# Fitting a nanobody to a two-component regulator

Target, a winged helix family two-component transcriptional regulator from Actinomycetes: MLPHVLVLDDDDGIRTSLTLALEDEGYRVTGCADAEQALTAVTASAPEVLVVDLMLGGIDGFTFIRRLRPTCPAPVIVLSARRDKSDVVAALEAGADDYVTKPFDLDELFARLRALRRRAGSAGVLDERSGDAGGGRSAGVLVLDSRSGPLVLDAAAGAVRRGKSEVRLTVTEFRLLRELADPPGRVLSRQVLLERVWDHGFHGDERIVDVHVRRLRTKIEADPSAPRLVTTVRGLGYRLDRR

Starting nanobody: EVQLLESGGGLVQPGGSLRLSCAASGFTFSSYLMSWVRQAPGKGPEWVSGIFRKRDSAYYADSVQGRFTISRDNSKNTLYLQMNSLRAEDTAVYYCARVAKGGFFGPLRNAPYDSRGQGTLVTVSS

The site is mostly helical. Target Leu20, Ala21, Phe104 and Leu106 offer nonpolar surface, while target Asp24, Glu25 and Asp107 supply negative charge. The binder meets them chiefly through its CDR2 and CDR3 loops. Numbering is sequential along each chain and follows no antibody scheme.

All structures and binding changes here are computed, and none has been checked by measurement. Each round compares a variant with the parent, the best design so far.

## CDR3 and the nonpolar surface

Binder Pro107 rests against target Gly13, so what happens with p.Pro107Leu? The substitution is predicted to be tolerated, and the parent stays. Leucine keeps the contact and binder Phe105 gains one with target Lys102, suggesting that proline's rigid ring is dispensable.

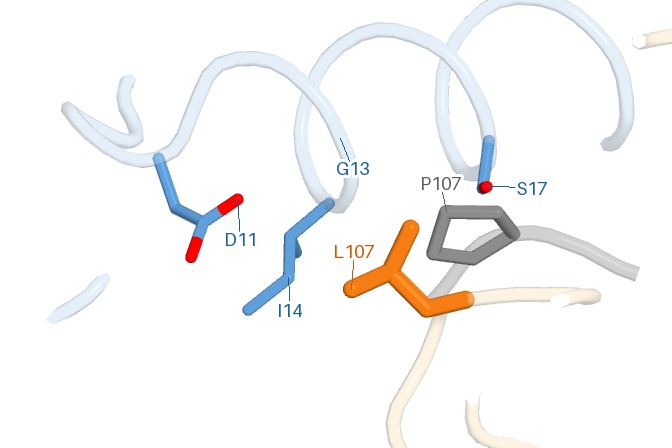
Binder p.Pro107Leu is shown with the old side chain in gray, the new one in orange, and target Asp11, Gly13, Ile14 and Ser17 in blue. Dashes in these pictures mark polar contacts in a single prediction; the text follows the consensus of the predictions, so the two can differ.

Binder Phe52 lies against target Leu20, Ala21 and Asp24, while binder Phe104 touches target Ser17, Leu18, Phe104 and Leu106 and forms a backbone hydrogen bond with that Phe104. What do p.Phe52Gln and p.Phe104Thr do together? They are predicted to destabilize the complex and are dropped. No reliable pose emerges. Losing nonpolar surface is a plausible cause, though neither substitution can be singled out.

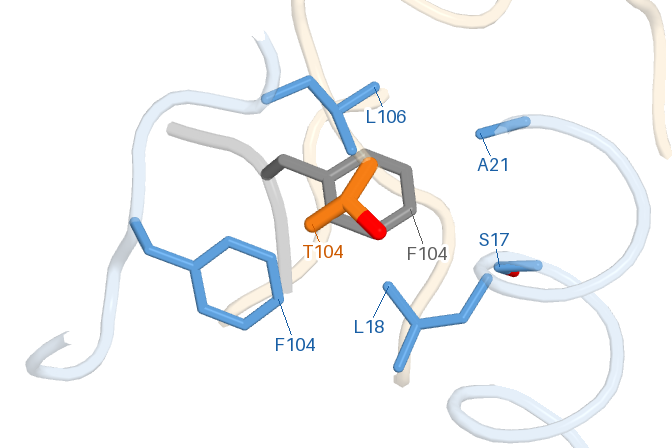
Binder p.Phe104Thr is shown with target Ser17, Leu18, Ala21, Phe104 and Leu106.

Binder Phe105 leans on target Pro103. How does p.Phe105Ser fare? It is predicted to boost binding, and the variant becomes the parent. Serine still reaches target Pro103, so the ring may have been more bulk than this spot can use.

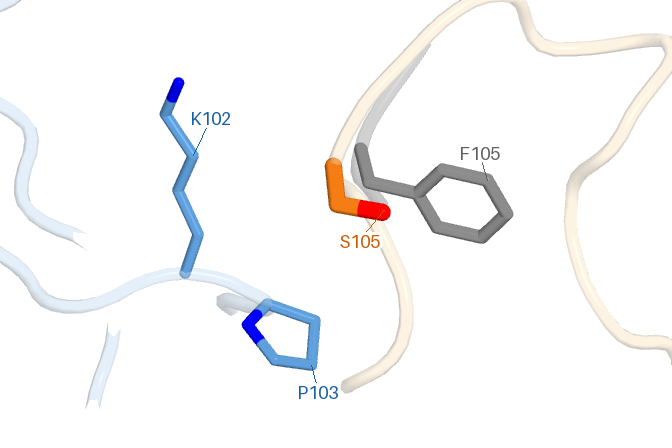
Binder p.Phe105Ser appears beside target Lys102 and Pro103.

What follows from p.Gly106Leu, where the binder's glycine only grazes target Ile14 and Ser17? The variant scores level with the parent and is set aside. Leucine makes equally faint contact, while binder Leu108 settles against target Ser17. The added side chain apparently finds little to grip.

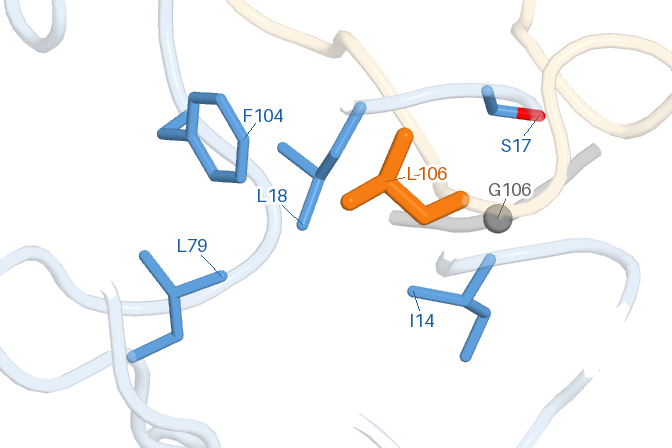
Binder p.Gly106Leu is drawn with target Ile14, Ser17, Leu18, Leu79 and Phe104.

## The acidic patch and the neighboring target loop

Binder Arg53 forms salt bridges with target Glu25 and Asp107 and a backbone hydrogen bond to target Asp24. Binder Lys101 also pairs with target Asp107. What should we expect from p.Arg53Lys with p.Lys101Leu? The pair is predicted to be severely damaging and is discarded. The variant cannot be placed with confidence. Leucine removes a positive charge and lysine lacks arginine's broad hydrogen-bonding group, so either could weaken the pairing with these acids.

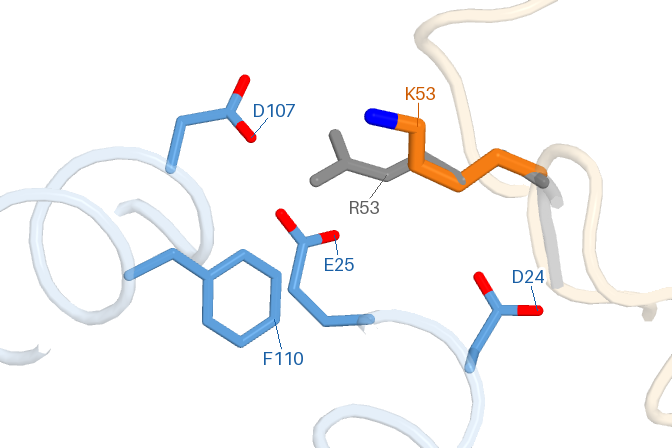
Binder p.Arg53Lys, laid onto the parent's pose, is shown with target Asp24, Glu25, Asp107 and Phe110.

Binder Ser105 touches target Pro103, and the backbone of binder Leu108 bonds to target Ser17. Where do p.Ser105Trp and p.Leu108His leave the design? It scores far below the parent, which is retained. There is no dependable pose to inspect. Tryptophan may bring back unwanted bulk, but histidine could be responsible too.

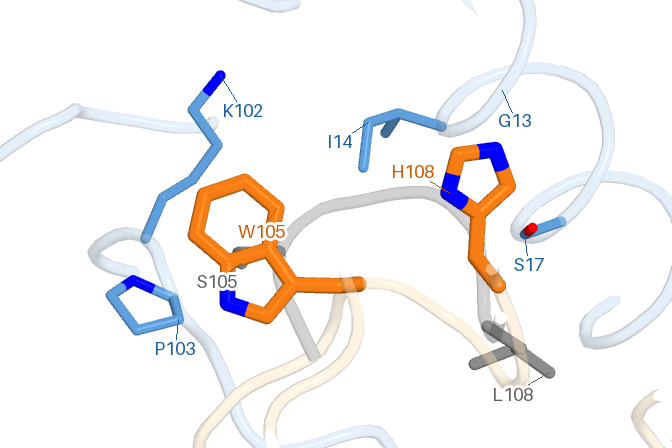
Binder p.Ser105Trp and p.Leu108His appear with target Gly13, Ile14, Ser17, Lys102 and Pro103.

Binder Gly102 just brushes target Pro103, Phe104 and Asp105. What does a ring do here, in p.Gly102Phe? It is predicted to diminish binding sharply and is not kept. The binding geometry becomes uncertain. Perhaps there is no room for the ring, or the loop needs a backbone shape that glycine adopts easily.

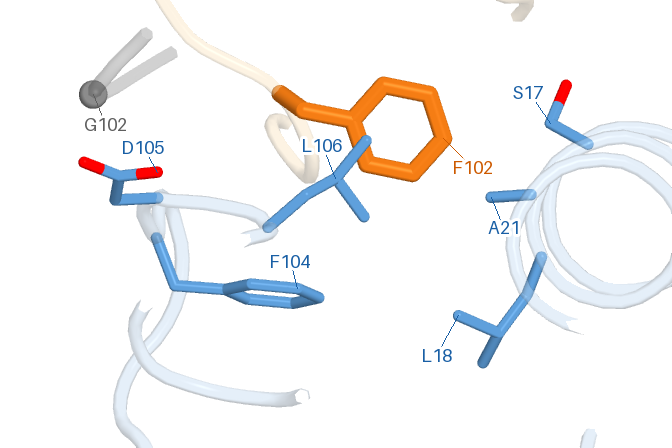
Binder p.Gly102Phe is overlaid on the parent's pose near target Ser17, Leu18, Ala21, Phe104, Asp105 and Leu106.

## CDR1 and CDR2

Binder Leu33 contacts target Leu106, and binder Phe52 covers target Leu20, Ala21 and Asp24. What comes of combining p.Leu33Asp with p.Phe52Gln? They are predicted to destabilize the complex greatly, so the parent stands. No trustworthy pose results, but a charge and an amide probably suit this largely nonpolar surface poorly. Both variants carrying p.Phe52Gln score below their parents, yet neither isolates it.

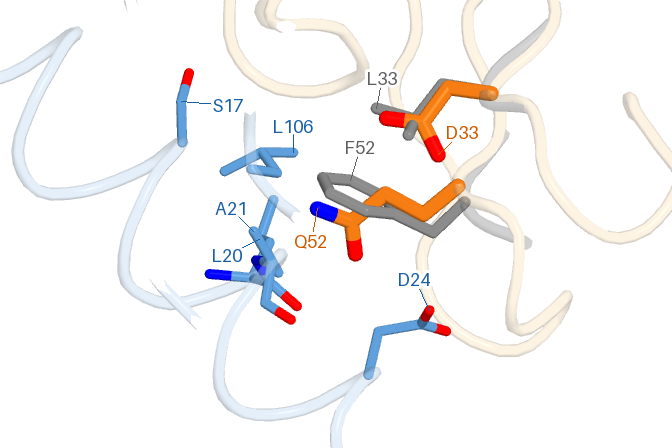
Binder p.Leu33Asp and p.Phe52Gln are laid onto the parent's pose beside target Ser17, Leu20, Ala21, Asp24 and Leu106.

Take binder Leu33 again, against target Leu106, along with binder Asp56, which has no steady partner on the target. What about p.Leu33Val with p.Asp56Gly? The pair is predicted to be highly advantageous, and both enter the parent. Valine hardly reaches target Leu106, but the backbones of binder Gly56 and Ser57 now bond to target Asp24, and Ser57 meets target Leu20. Glycine may let the loop settle closer while removing an acid from an acidic neighborhood, although the credit cannot be divided between the substitutions.

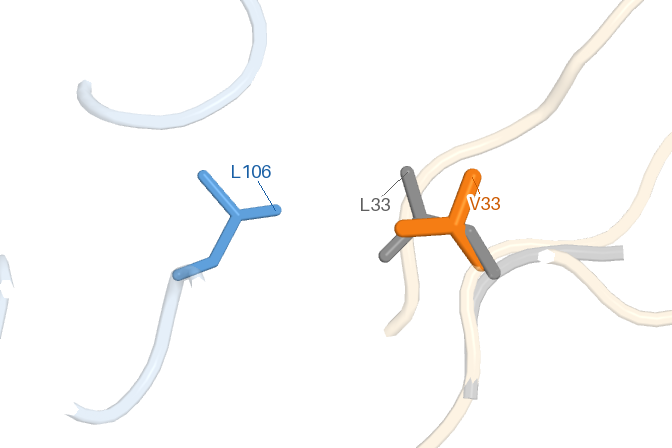
Binder p.Leu33Val is shown with target Leu106.

## CDR3 and CDR2 along the target helix and loop

Binder Phe104 sits among target Ser17, Leu18, Phe104 and Leu106. What does an added hydroxyl, p.Phe104Tyr, change? It is predicted to be harmless but brings no gain, so phenylalanine stays. Tyrosine keeps the backbone bond to target Phe104 and the packing against target Phe104 and Leu106, which may be the contacts that matter. Elsewhere, binder Lys101 and Leu108 gain packing against target Asp105 and Ser17 respectively, while binder Tyr59 loses target Thr16.

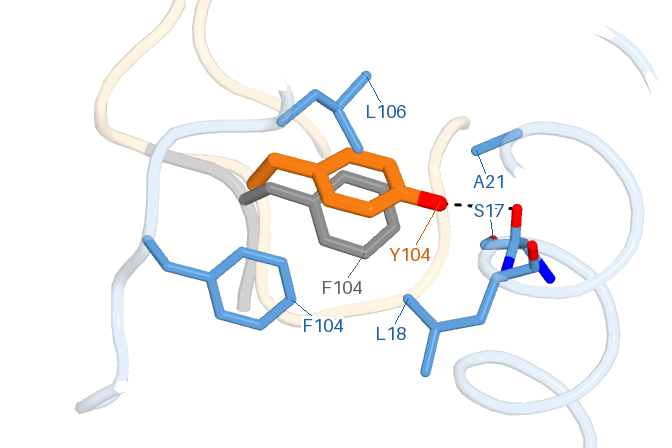
Binder p.Phe104Tyr is drawn among target Ser17, Leu18, Ala21, Phe104 and Leu106.

Binder Leu108 bonds to target Ser17 through its backbone. How does a new side chain, p.Leu108Ser, affect the design? It is predicted to be harmful, and leucine is kept. Serine has no lasting target contact, and binder Tyr59 parts from target Thr16. Leucine's side chain may help hold its backbone in position to bond.

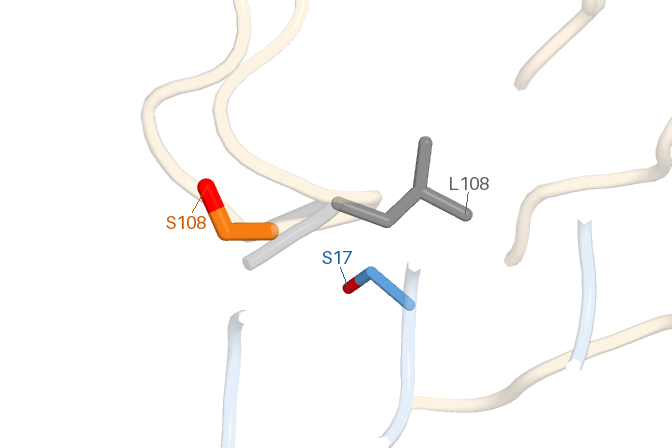
Binder p.Leu108Ser appears with target Ser17.

What if binder Ser105, beside target Pro103, takes on an amide through p.Ser105Asn? Predicted binding is essentially unchanged, and serine remains. Asparagine touches the same proline, and its amide seems to add nothing useful.

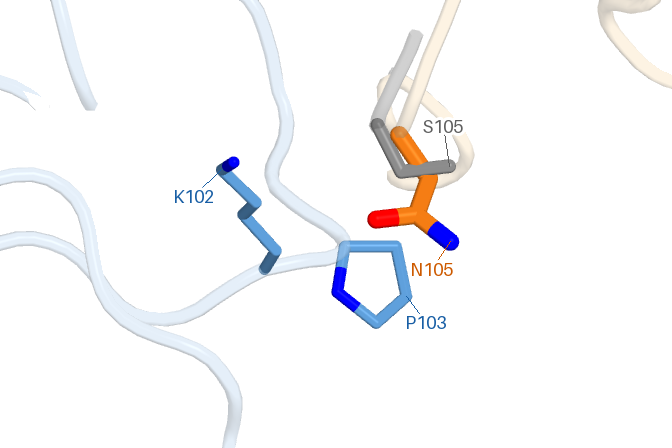
Binder p.Ser105Asn is shown beside target Lys102 and Pro103.

Binder Ser57 touches target Leu20 and Asp24, with a backbone bond to the latter. How does a positive charge, p.Ser57Arg, fare there? The variant scores about the same as the parent and does not replace it. Arginine keeps the backbone bond and forms a salt bridge with target Glu23, but leaves target Leu20. The gain and loss may cancel, and surface salt bridges often contribute little because water competes for both charges.

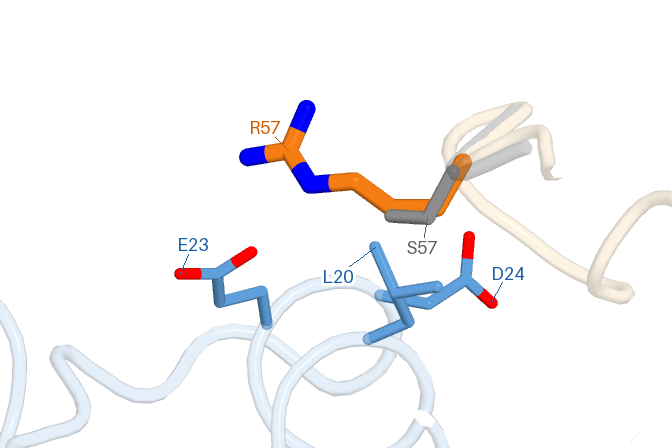
Binder p.Ser57Arg is drawn with target Leu20, Glu23 and Asp24.

What happens when p.Ser105Ala removes the hydroxyl from the binder residue touching target Pro103? The substitution is predicted to be neutral, leaving the parent in place. Alanine preserves the contact. With serine, asparagine and alanine all alike, the earlier gain over phenylalanine probably reflects smaller size more than any particular polar bond.

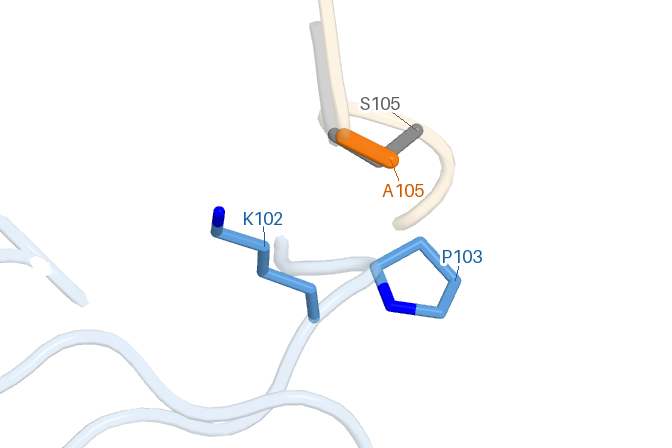
Binder p.Ser105Ala appears near target Lys102 and Pro103.

Return to binder Phe104 and its neighbors, target Ser17, Leu18, Phe104 and Leu106. What is the effect of a branched side chain, p.Phe104Ile? It is predicted to be tolerated, with no advantage to carry forward. Isoleucine retains the backbone bond and the packing against target Phe104 and Leu106. Binder Leu108 gains packing, while binder Ser57 and Tyr59 lose some. A sizable hydrophobic group appears sufficient here, aromatic or not.

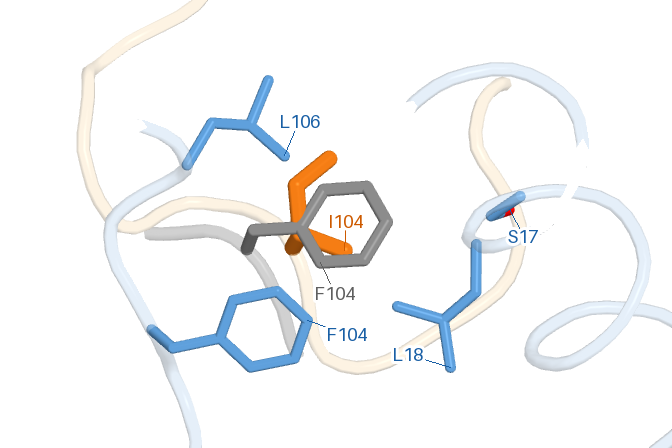
Binder p.Phe104Ile is shown among target Ser17, Leu18, Phe104 and Leu106.

In the current parent, binder Pro107 rests on target Gly13 and Ile14. Which way does p.Pro107Ser move the design? It is predicted to stabilize the complex and joins the parent. Serine touches only target Ile14, binder Phe104 loses target Ser17 and Leu18, and binder Ser105 loses target Pro103. These contacts do not explain the improvement.

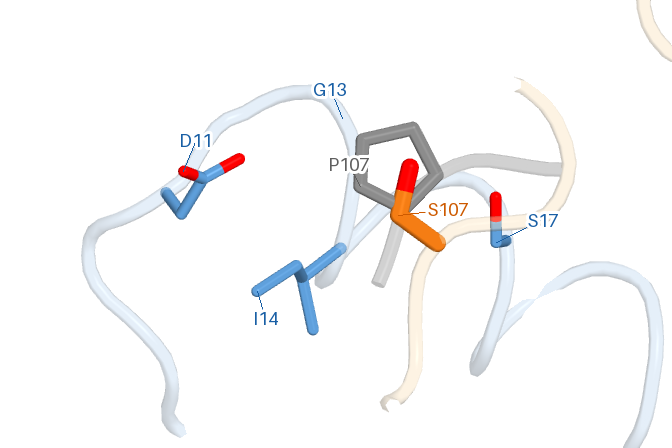
Binder p.Pro107Ser is drawn with target Asp11, Gly13, Ile14 and Ser17.

With binder Ser107 against target Ile14, what does p.Ser107Tyr do? The variant scores below the parent and is dropped. Tyrosine finds no steady target contact, and other residues shift. Binder Phe104 regains target Ser17 and Leu18, and binder Arg55 reaches target Gly26. Meanwhile binder Phe52 loses target Leu106, and binder Ser57 loses target Leu20 and a hydrogen bond to target Asp24. Since leucine merely matches proline and serine beats both proline and tyrosine, this position may prefer a small polar residue.

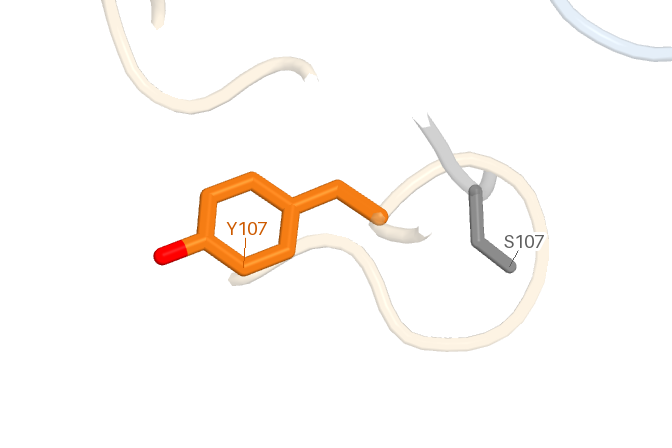
Binder p.Ser107Tyr is shown with the parent laid onto the variant's pose and no target residue close enough to draw.

## What the target wants from a binder

The best design carries p.Leu33Val, p.Asp56Gly, p.Phe105Ser and p.Pro107Ser. It scores far above the start, and its interface is predicted with moderate confidence.

Its sequence: EVQLLESGGGLVQPGGSLRLSCAASGFTFSSYVMSWVRQAPGKGPEWVSGIFRKRGSAYYADSVQGRFTISRDNSKNTLYLQMNSLRAEDTAVYYCARVAKGGFSGSLRNAPYDSRGQGTLVTVSS

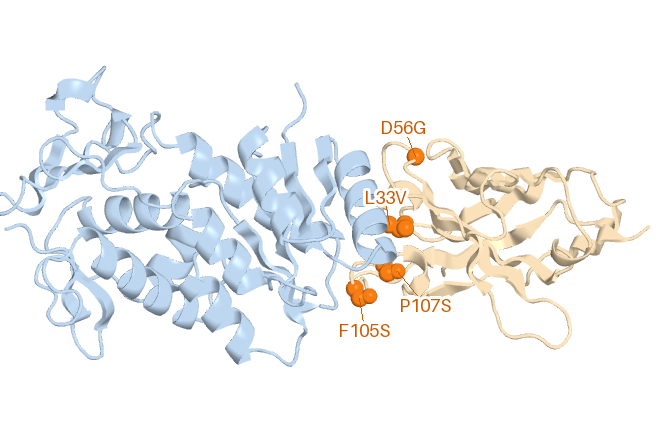
The whole final complex shows the target in pale blue and the binder in pale orange, with side chains that differ from the start as orange spheres.

The predictions favor a CDR2 whose backbone, from binder residues 53 through 57, hydrogen-bonds to target Asp24. Positive side chains complete the polar interface: binder Arg53 and Lys54 pair with target Glu25, and binder Arg53 and Lys101 with target Asp107. Glycine at binder position 56 and valine at 33 are favored as a pair.

Nonpolar packing in the model comes from binder Phe52 and Tyr59 around target Leu20, and from binder position 104 against target Phe104 and Leu106, where phenylalanine, tyrosine and isoleucine serve about equally. Elsewhere in CDR3, the predictions favor glycine at 102, a compact residue at 105, serine at 107 and leucine at 108.

They argue against aromatic bulk at binder positions 102, 105 and 107. On the less direct evidence of paired substitutions, they also discourage disturbing the salt bridges or replacing the hydrophobic side chains at binder positions 33, 52 and 104 with strongly polar ones.